Interviewer: The target is the General stress protein 17M-like domain-containing protein from Paenibacillus: MAQLLVAIFKTRQDTALAIQDLEEAGYHKKDISLLGKNKLDLVMICHDAGLKEPKAGVGNTGVFGEVKNIISSLEIGSQITWAVGPAVPKLAGATIGTDADELVVGLIGLGIPQKDAEQYEDHLIKERIILMMESTLEQSKELLEILESHDCIGLNET

The starting binder is a nanobody, numbered sequentially along its chain: QVQLQESGGGLVQAGGSLRLSCATSTHLDDNYVMAWFRQAPGKEREFVAVLRLATDSTDYANSVKNRFTISRDNAKNTVYLQMNSLKPEDTAVYYCAAVRYKVYFTGYPEFDNWGQGTQVTVSS

Designer: All the structures and binding outcomes here are computed, and none is measured.

Interviewer: The first mutant is R52Y/K102P/E110D. In CDR2, R52 grazes target P113 and D116. In CDR3, K102 lies against target C152, I153 and G154 and hydrogen-bonds to E148 through its backbone, while E110 brushes target K141. What happens?

Designer: The modelled interface deteriorates sharply, with no reliable placement for the binder. Proline lacks a backbone NH and might disrupt the bond to E148, but any of the substitutions could be responsible.

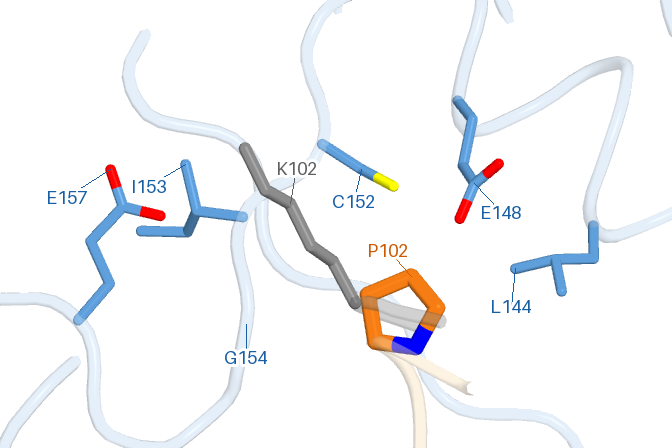
K102P near target E148 and C152 to G154, with the old side chain gray, the new one orange and target residues blue. Each close-up shows one of several predicted models, with close polar atoms joined by dashes; the text counts only contacts that most of the models share.

Interviewer: What about V103->L? This CDR3 valine touches target L5, L144, L147 and E148, with a backbone hydrogen bond to E148.

Designer: The modelled interface holds level, so the starting design remains the incumbent. Leucine keeps those contacts and reaches target A7. This largely hydrophobic patch seems to accept a longer side chain without rewarding it.

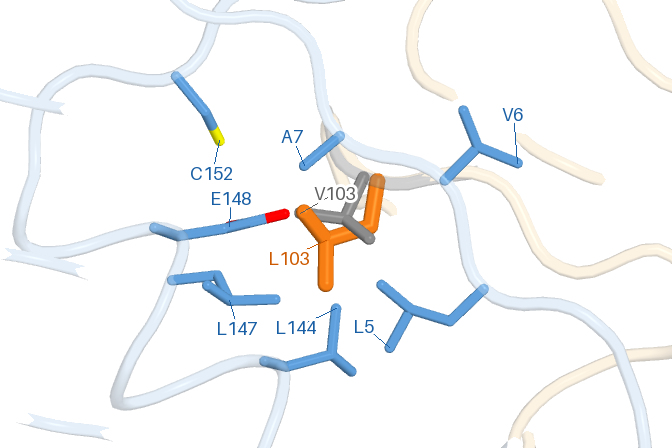
V103L among target L5, A7, L144, L147 and E148.

Interviewer: And E110->P alone, replacing the glutamate that just reaches target K141?

Designer: The modelled interface improves, and this becomes the incumbent. Proline rests against K141 and L144 on a target helix. Its ring probably suits their nonpolar carbons better than a carboxylate does, and may also stiffen CDR3.

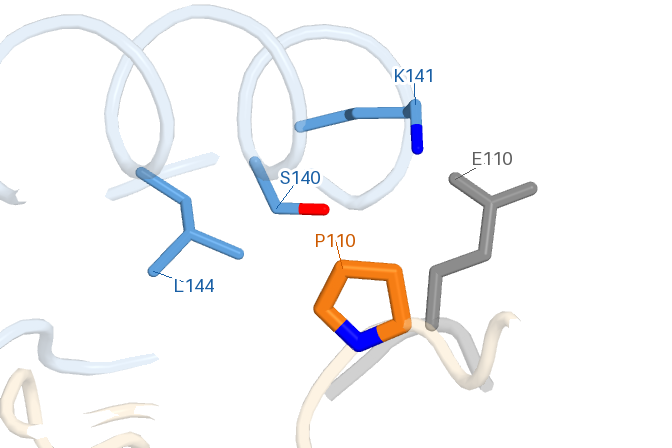
E110P beside target S140, K141 and L144.

Interviewer: Next is D30N/S57D/G107N. D30, in CDR1, hydrogen-bonds to target N156. S57, in CDR2, touches target P113 and hydrogen-bonds to D116. G107, in CDR3, skims target Q3.

Designer: Here the modelled interface deteriorates badly. N107 gains packing and a backbone hydrogen bond with Q3, but N30 hardly reaches N156, and D57 puts a negative charge next to D116. Repulsion is a plausible cause, though it is not isolated.

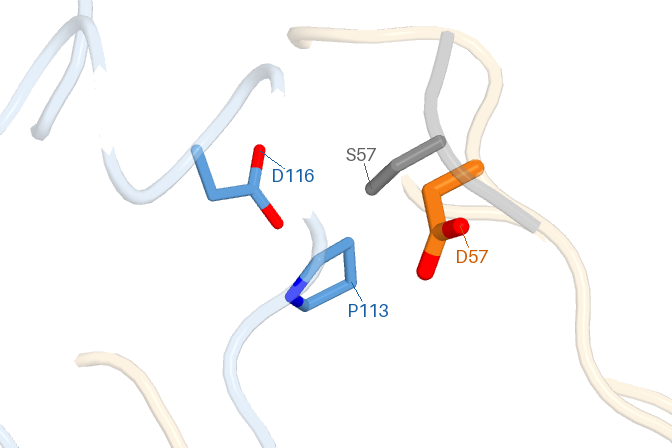
S57D beside target P113 and D116.

Interviewer: How about Y101R/Y104F/T106K, all in CDR3? Y101 touches target L144 and E148. Y104 contacts target V6, I112, D116, Y120 and L155, hydrogen-bonding to D116. T106 touches target L4 and hydrogen-bonds to its backbone. Positions 104 and 106 also pair backbone to backbone with V6 and L4.

Designer: The modelled interface improves, so all three enter the incumbent. R101 keeps L144 and forms a salt bridge with E148. F104 gives up the D116 bond and settles against V6, I112 and P113, a nonpolar setting that may suit it. K106 lies along L4 and G111. The backbone pairing with the target's strand survives, and no single substitution can take the credit.

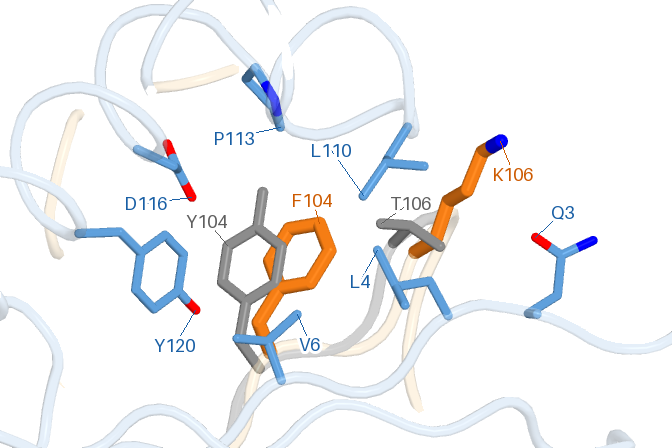
Y104F and T106K near target L4, V6, P113, D116 and Y120.

Interviewer: Consider R101Y/K106T/P110D. It replaces the arginine bridging to target E148, the lysine along target L4 and G111, and the proline, now against target S140.

Designer: The modelled interface deteriorates. Y101 touches E148 without a salt bridge, T106 regains its extra bond to L4 but loses G111, and D110 only brushes K141. Losing proline could explain it, given its earlier benefit, but the reversions may contribute.

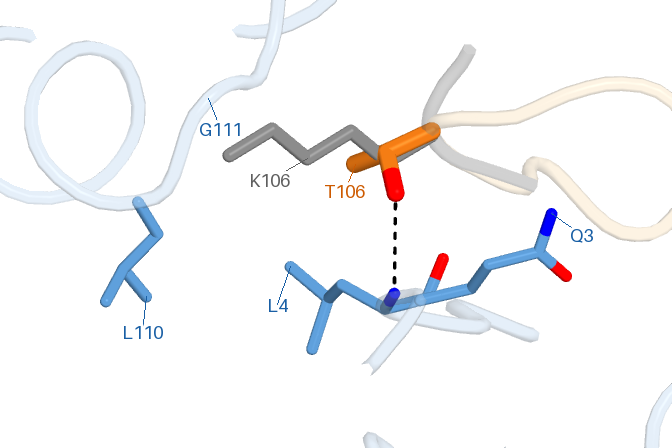
K106T near target Q3, L4 and G111.

Interviewer: What does R52->V do, given that the arginine only grazes target P113 and D116?

Designer: It makes the modelled interface deteriorate sharply. Valine has no lasting target contact, and binder A54 and K106 lose target L155 and G111, respectively. The arginine's slight contacts don't explain so large a drop. It may support the loops or offset the charge of D116.

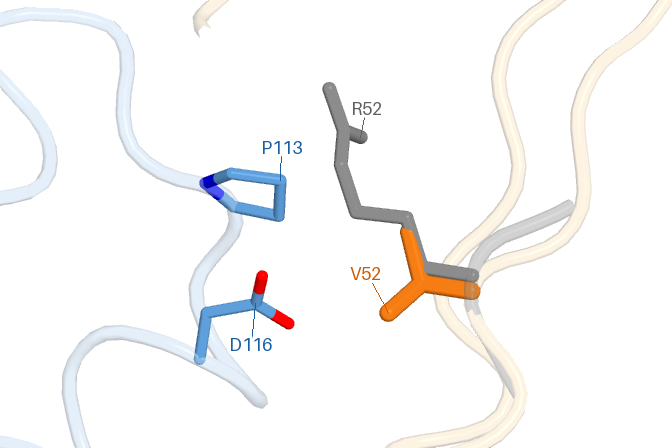
R52V near target P113 and D116.

Interviewer: Now D30Y/A54H/V103I. D30 hydrogen-bonds to target N156. A54, in CDR2, touches target L155 and bonds to N156 through its backbone. V103 sits among target L5, A7, L144 and L147, with its backbone bonded to E148.

Designer: The modelled interface deteriorates by a wide margin. Y30 touches N156 without a hydrogen bond, H54 adds a bond to target D116, and I103 reaches C152 but loses the E148 bond. The lost bonds or the added bulk may be to blame; the effects cannot be separated.

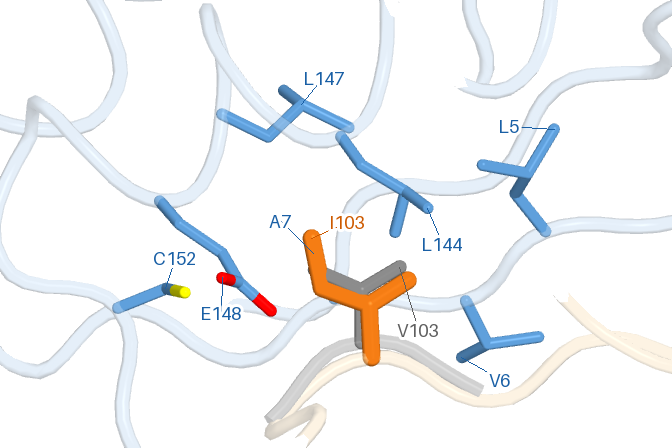
V103I among target L5, A7, L144, L147, E148 and C152.

Interviewer: And S57->N, where serine touches target P113 and hydrogen-bonds to D116?

Designer: The modelled interface is essentially unchanged, and the incumbent stays. Asparagine keeps P113 but drops the bond. That bond seems dispensable, which hints that any harm from aspartate here came from its charge.

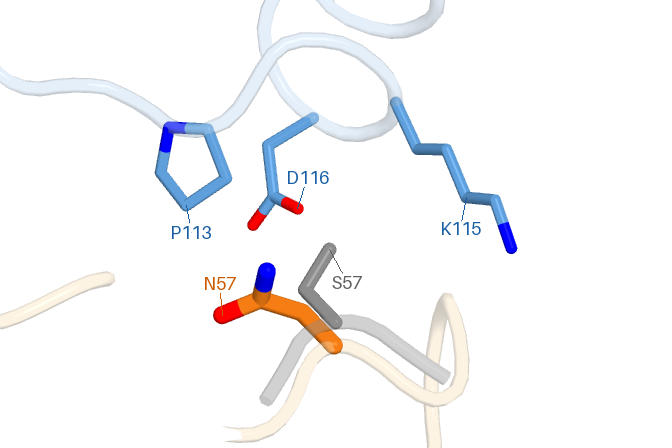
S57N near target P113, K115 and D116.

Interviewer: What about K106->M? The lysine pairs its backbone with target L4 and lies against L4 and G111.

Designer: The modelled interface stays about level, so lysine is retained. Methionine preserves those contacts and adds target I112. The positive charge appears unnecessary, since a long neutral chain serves about as well.

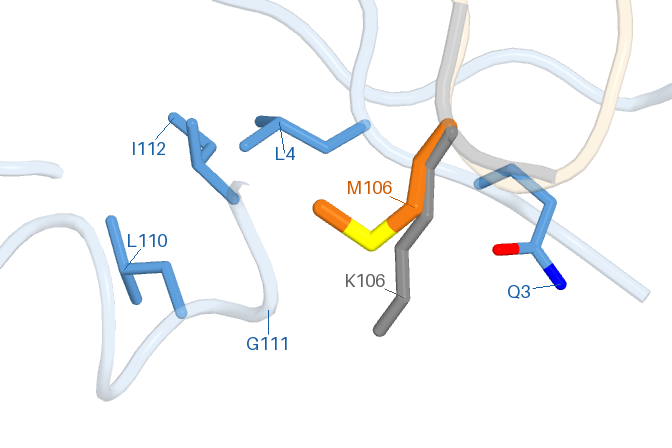
K106M near target L4, G111 and I112.

Interviewer: Then R101->A, replacing the arginine that touches target L144 and forms the salt bridge with E148.

Designer: The modelled interface improves, giving a new incumbent. Alanine still touches L144. Binder V103 loses target A7 and E148, but F105 gains L144, and the backbones of G107 and Y108 bond to target Q3. A small residue may let CDR3 settle differently, apparently outweighing the salt bridge.

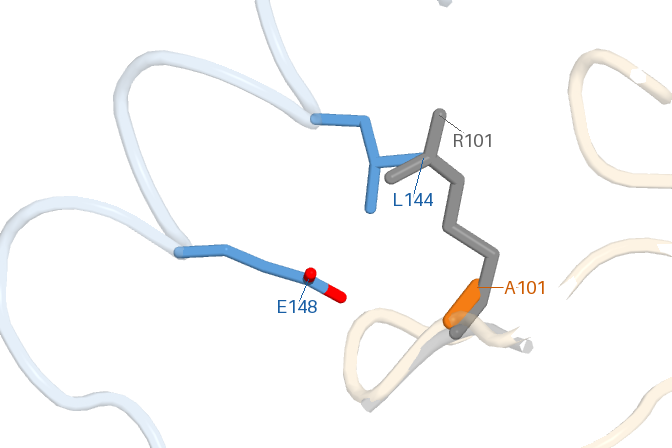
R101A beside target L144 and E148.

Interviewer: How does F105->L fare? This CDR3 phenylalanine lies between Q3 and L5 on the target's strand and S140 and L144 on its helix.

Designer: The modelled interface deteriorates. Leucine touches the same residues, but binder G107 and Y108 lose their bonds to Q3, and A101 loses L144. The flat ring probably fills this space better and helps position its neighbours.

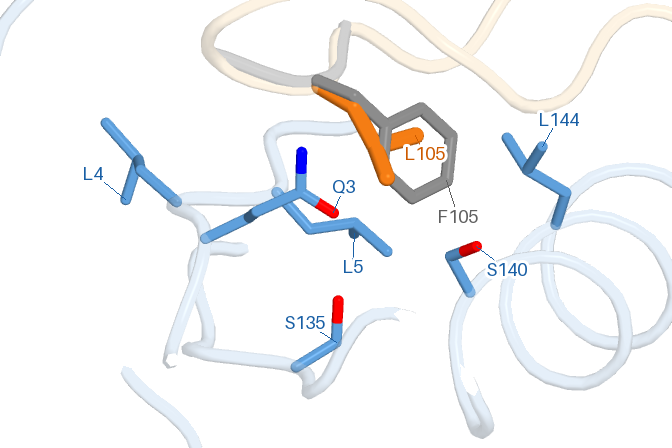
F105L among target Q3, L5, S140 and L144.

Interviewer: And G107->H, where glycine's backbone hydrogen-bonds to target Q3?

Designer: There is no real change in the modelled interface, so glycine stays. Histidine keeps the bond and leans against Q3. There seems to be room for a side chain, but little to gain.

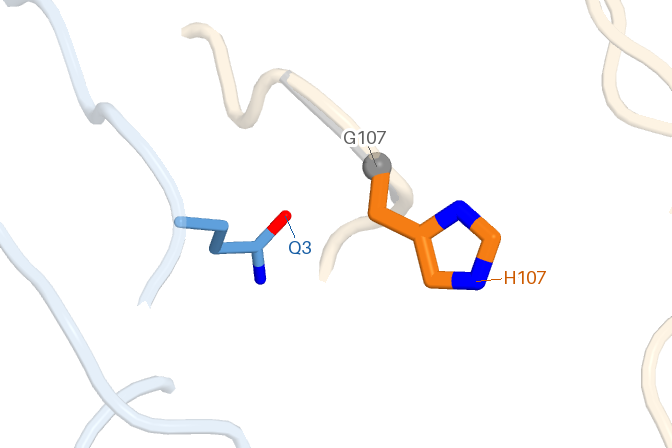
G107H beside target Q3.

Interviewer: What happens with F104->G? The phenylalanine touches target V6, I112 and P113 and pairs its backbone with V6.

Designer: The modelled interface deteriorates. Glycine keeps the backbone bond, but the side-chain packing disappears. Strand pairing alone apparently cannot make up for leaving that hydrophobic surface uncovered.

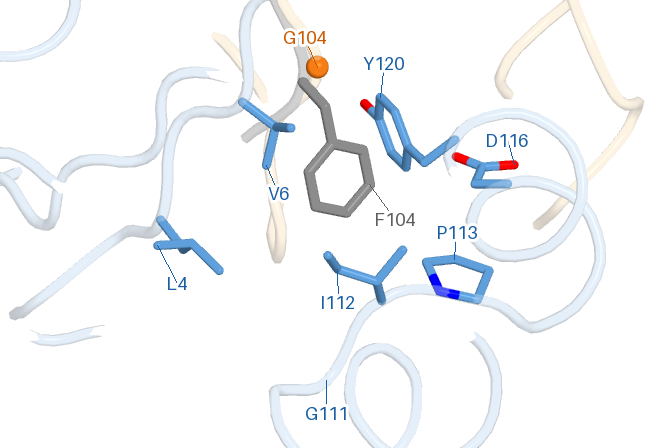
F104G near target V6, I112 and P113.

Interviewer: What about F105->Y, adding a hydroxyl to the ring between target Q3, L5, S140 and L144?

Designer: With tyrosine, the modelled interface deteriorates. It hydrogen-bonds to the backbone of S140 and L144 but loses Q3, as do the backbone bonds from binder G107 and Y108. Fitting the hydroxyl may shift the loop at a cost the new bonds do not repay.

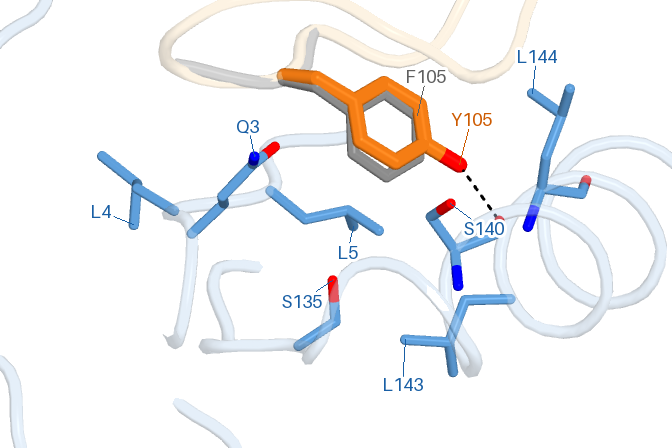
F105Y among target Q3, L5, S140 and L144.

Interviewer: And F104->L, putting an aliphatic chain where the ring meets target V6, I112 and P113?

Designer: The modelled interface deteriorates relative to the incumbent. Leucine keeps V6 and the backbone bond, but touches D116 and Y120 instead of I112 and P113. Shape seems to matter as well as hydrophobicity.

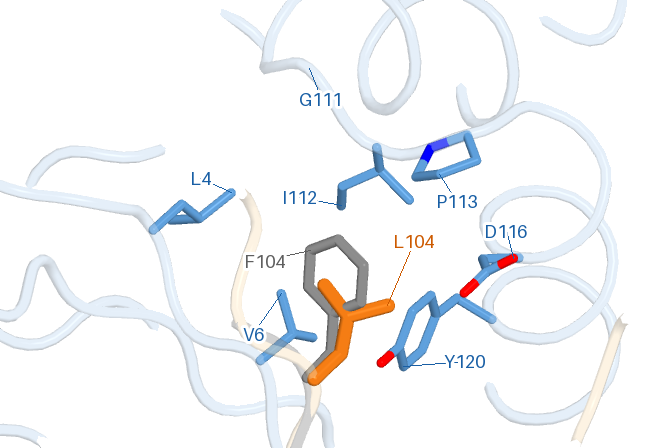
F104L among target V6, I112, P113, D116 and Y120.

Interviewer: Take F104G/F105V/P110L. It replaces the ring against target V6, I112 and P113, the ring against Q3, L5, S140 and L144, and the proline against S140, K141 and L144.

Designer: The modelled interface deteriorates severely, and no trustworthy binding arrangement emerges. G104 is already unfavorable alone, and also removing the other ring and the proline probably leaves CDR3 poorly anchored.

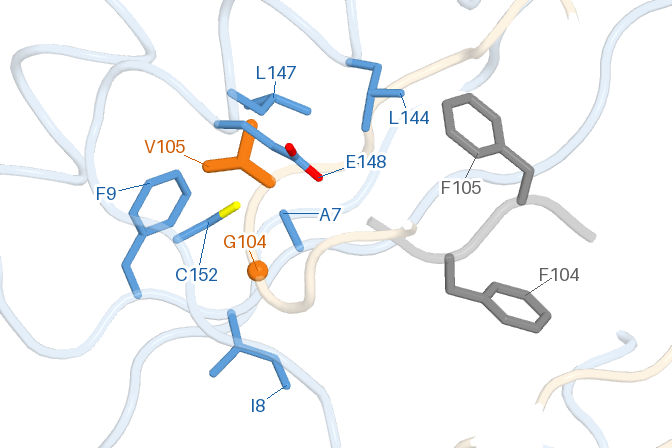
F105V and F104G laid onto the earlier design's pose, with target A7, I8, F9, L144, L147, E148 and C152.

Interviewer: What of F104->N, a polar side chain in place of the ring against target V6, I112 and P113?

Designer: The modelled interface deteriorates. Asparagine keeps the V6 backbone bond and hydrogen-bonds to target Y120, but loses the ring's packing. A polar contact seems a poor exchange for nonpolar coverage here.

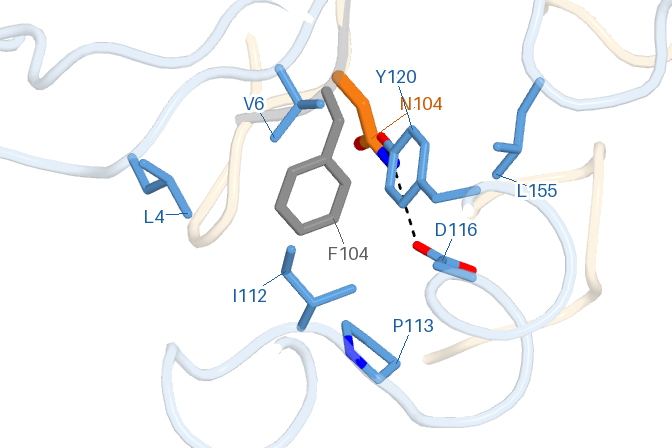
F104N near target V6, I112, P113 and Y120.

Interviewer: Which design comes out best overall?

Designer: The incumbent, carrying Y101A/Y104F/T106K/E110P. Its modelled interface is confidently predicted and greatly improved over the start: QVQLQESGGGLVQAGGSLRLSCATSTHLDDNYVMAWFRQAPGKEREFVAVLRLATDSTDYANSVKNRFTISRDNAKNTVYLQMNSLKPEDTAVYYCAAVRAKVFFKGYPPFDNWGQGTQVTVSS

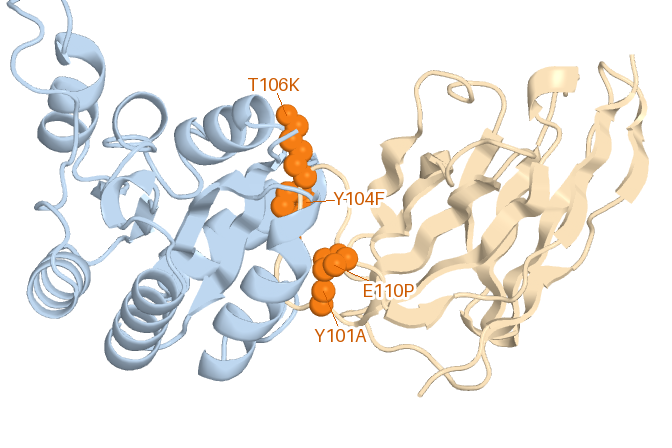
The final complex, with the target pale blue, the binder pale orange and side chains that differ from the start as orange spheres.

Interviewer: What does this target want from a binder?

Designer: The predictions favor a CDR3 that pairs with the target's strand, joining the backbones of binder 104 and 106 to V6 and L4, with further bonds to Q3. They favor phenylalanine at 104, over target V6, I112 and P113, and at 105, between L5 and L144. Against the target's helix, they prefer small alanine at 101 and proline at 110. Valine or leucine suits 103, lysine or methionine suits 106, and 107 accepts glycine or histidine. In CDR2 they favor keeping R52, with serine or asparagine at 57.

They argue against shrinking either phenylalanine or trading its fit for a hydrogen bond. With less certainty, because these substitutions come only in combinations, they also disfavor an acid at 57 beside target D116, proline at 102, and replacing D30 or A54 near target N156.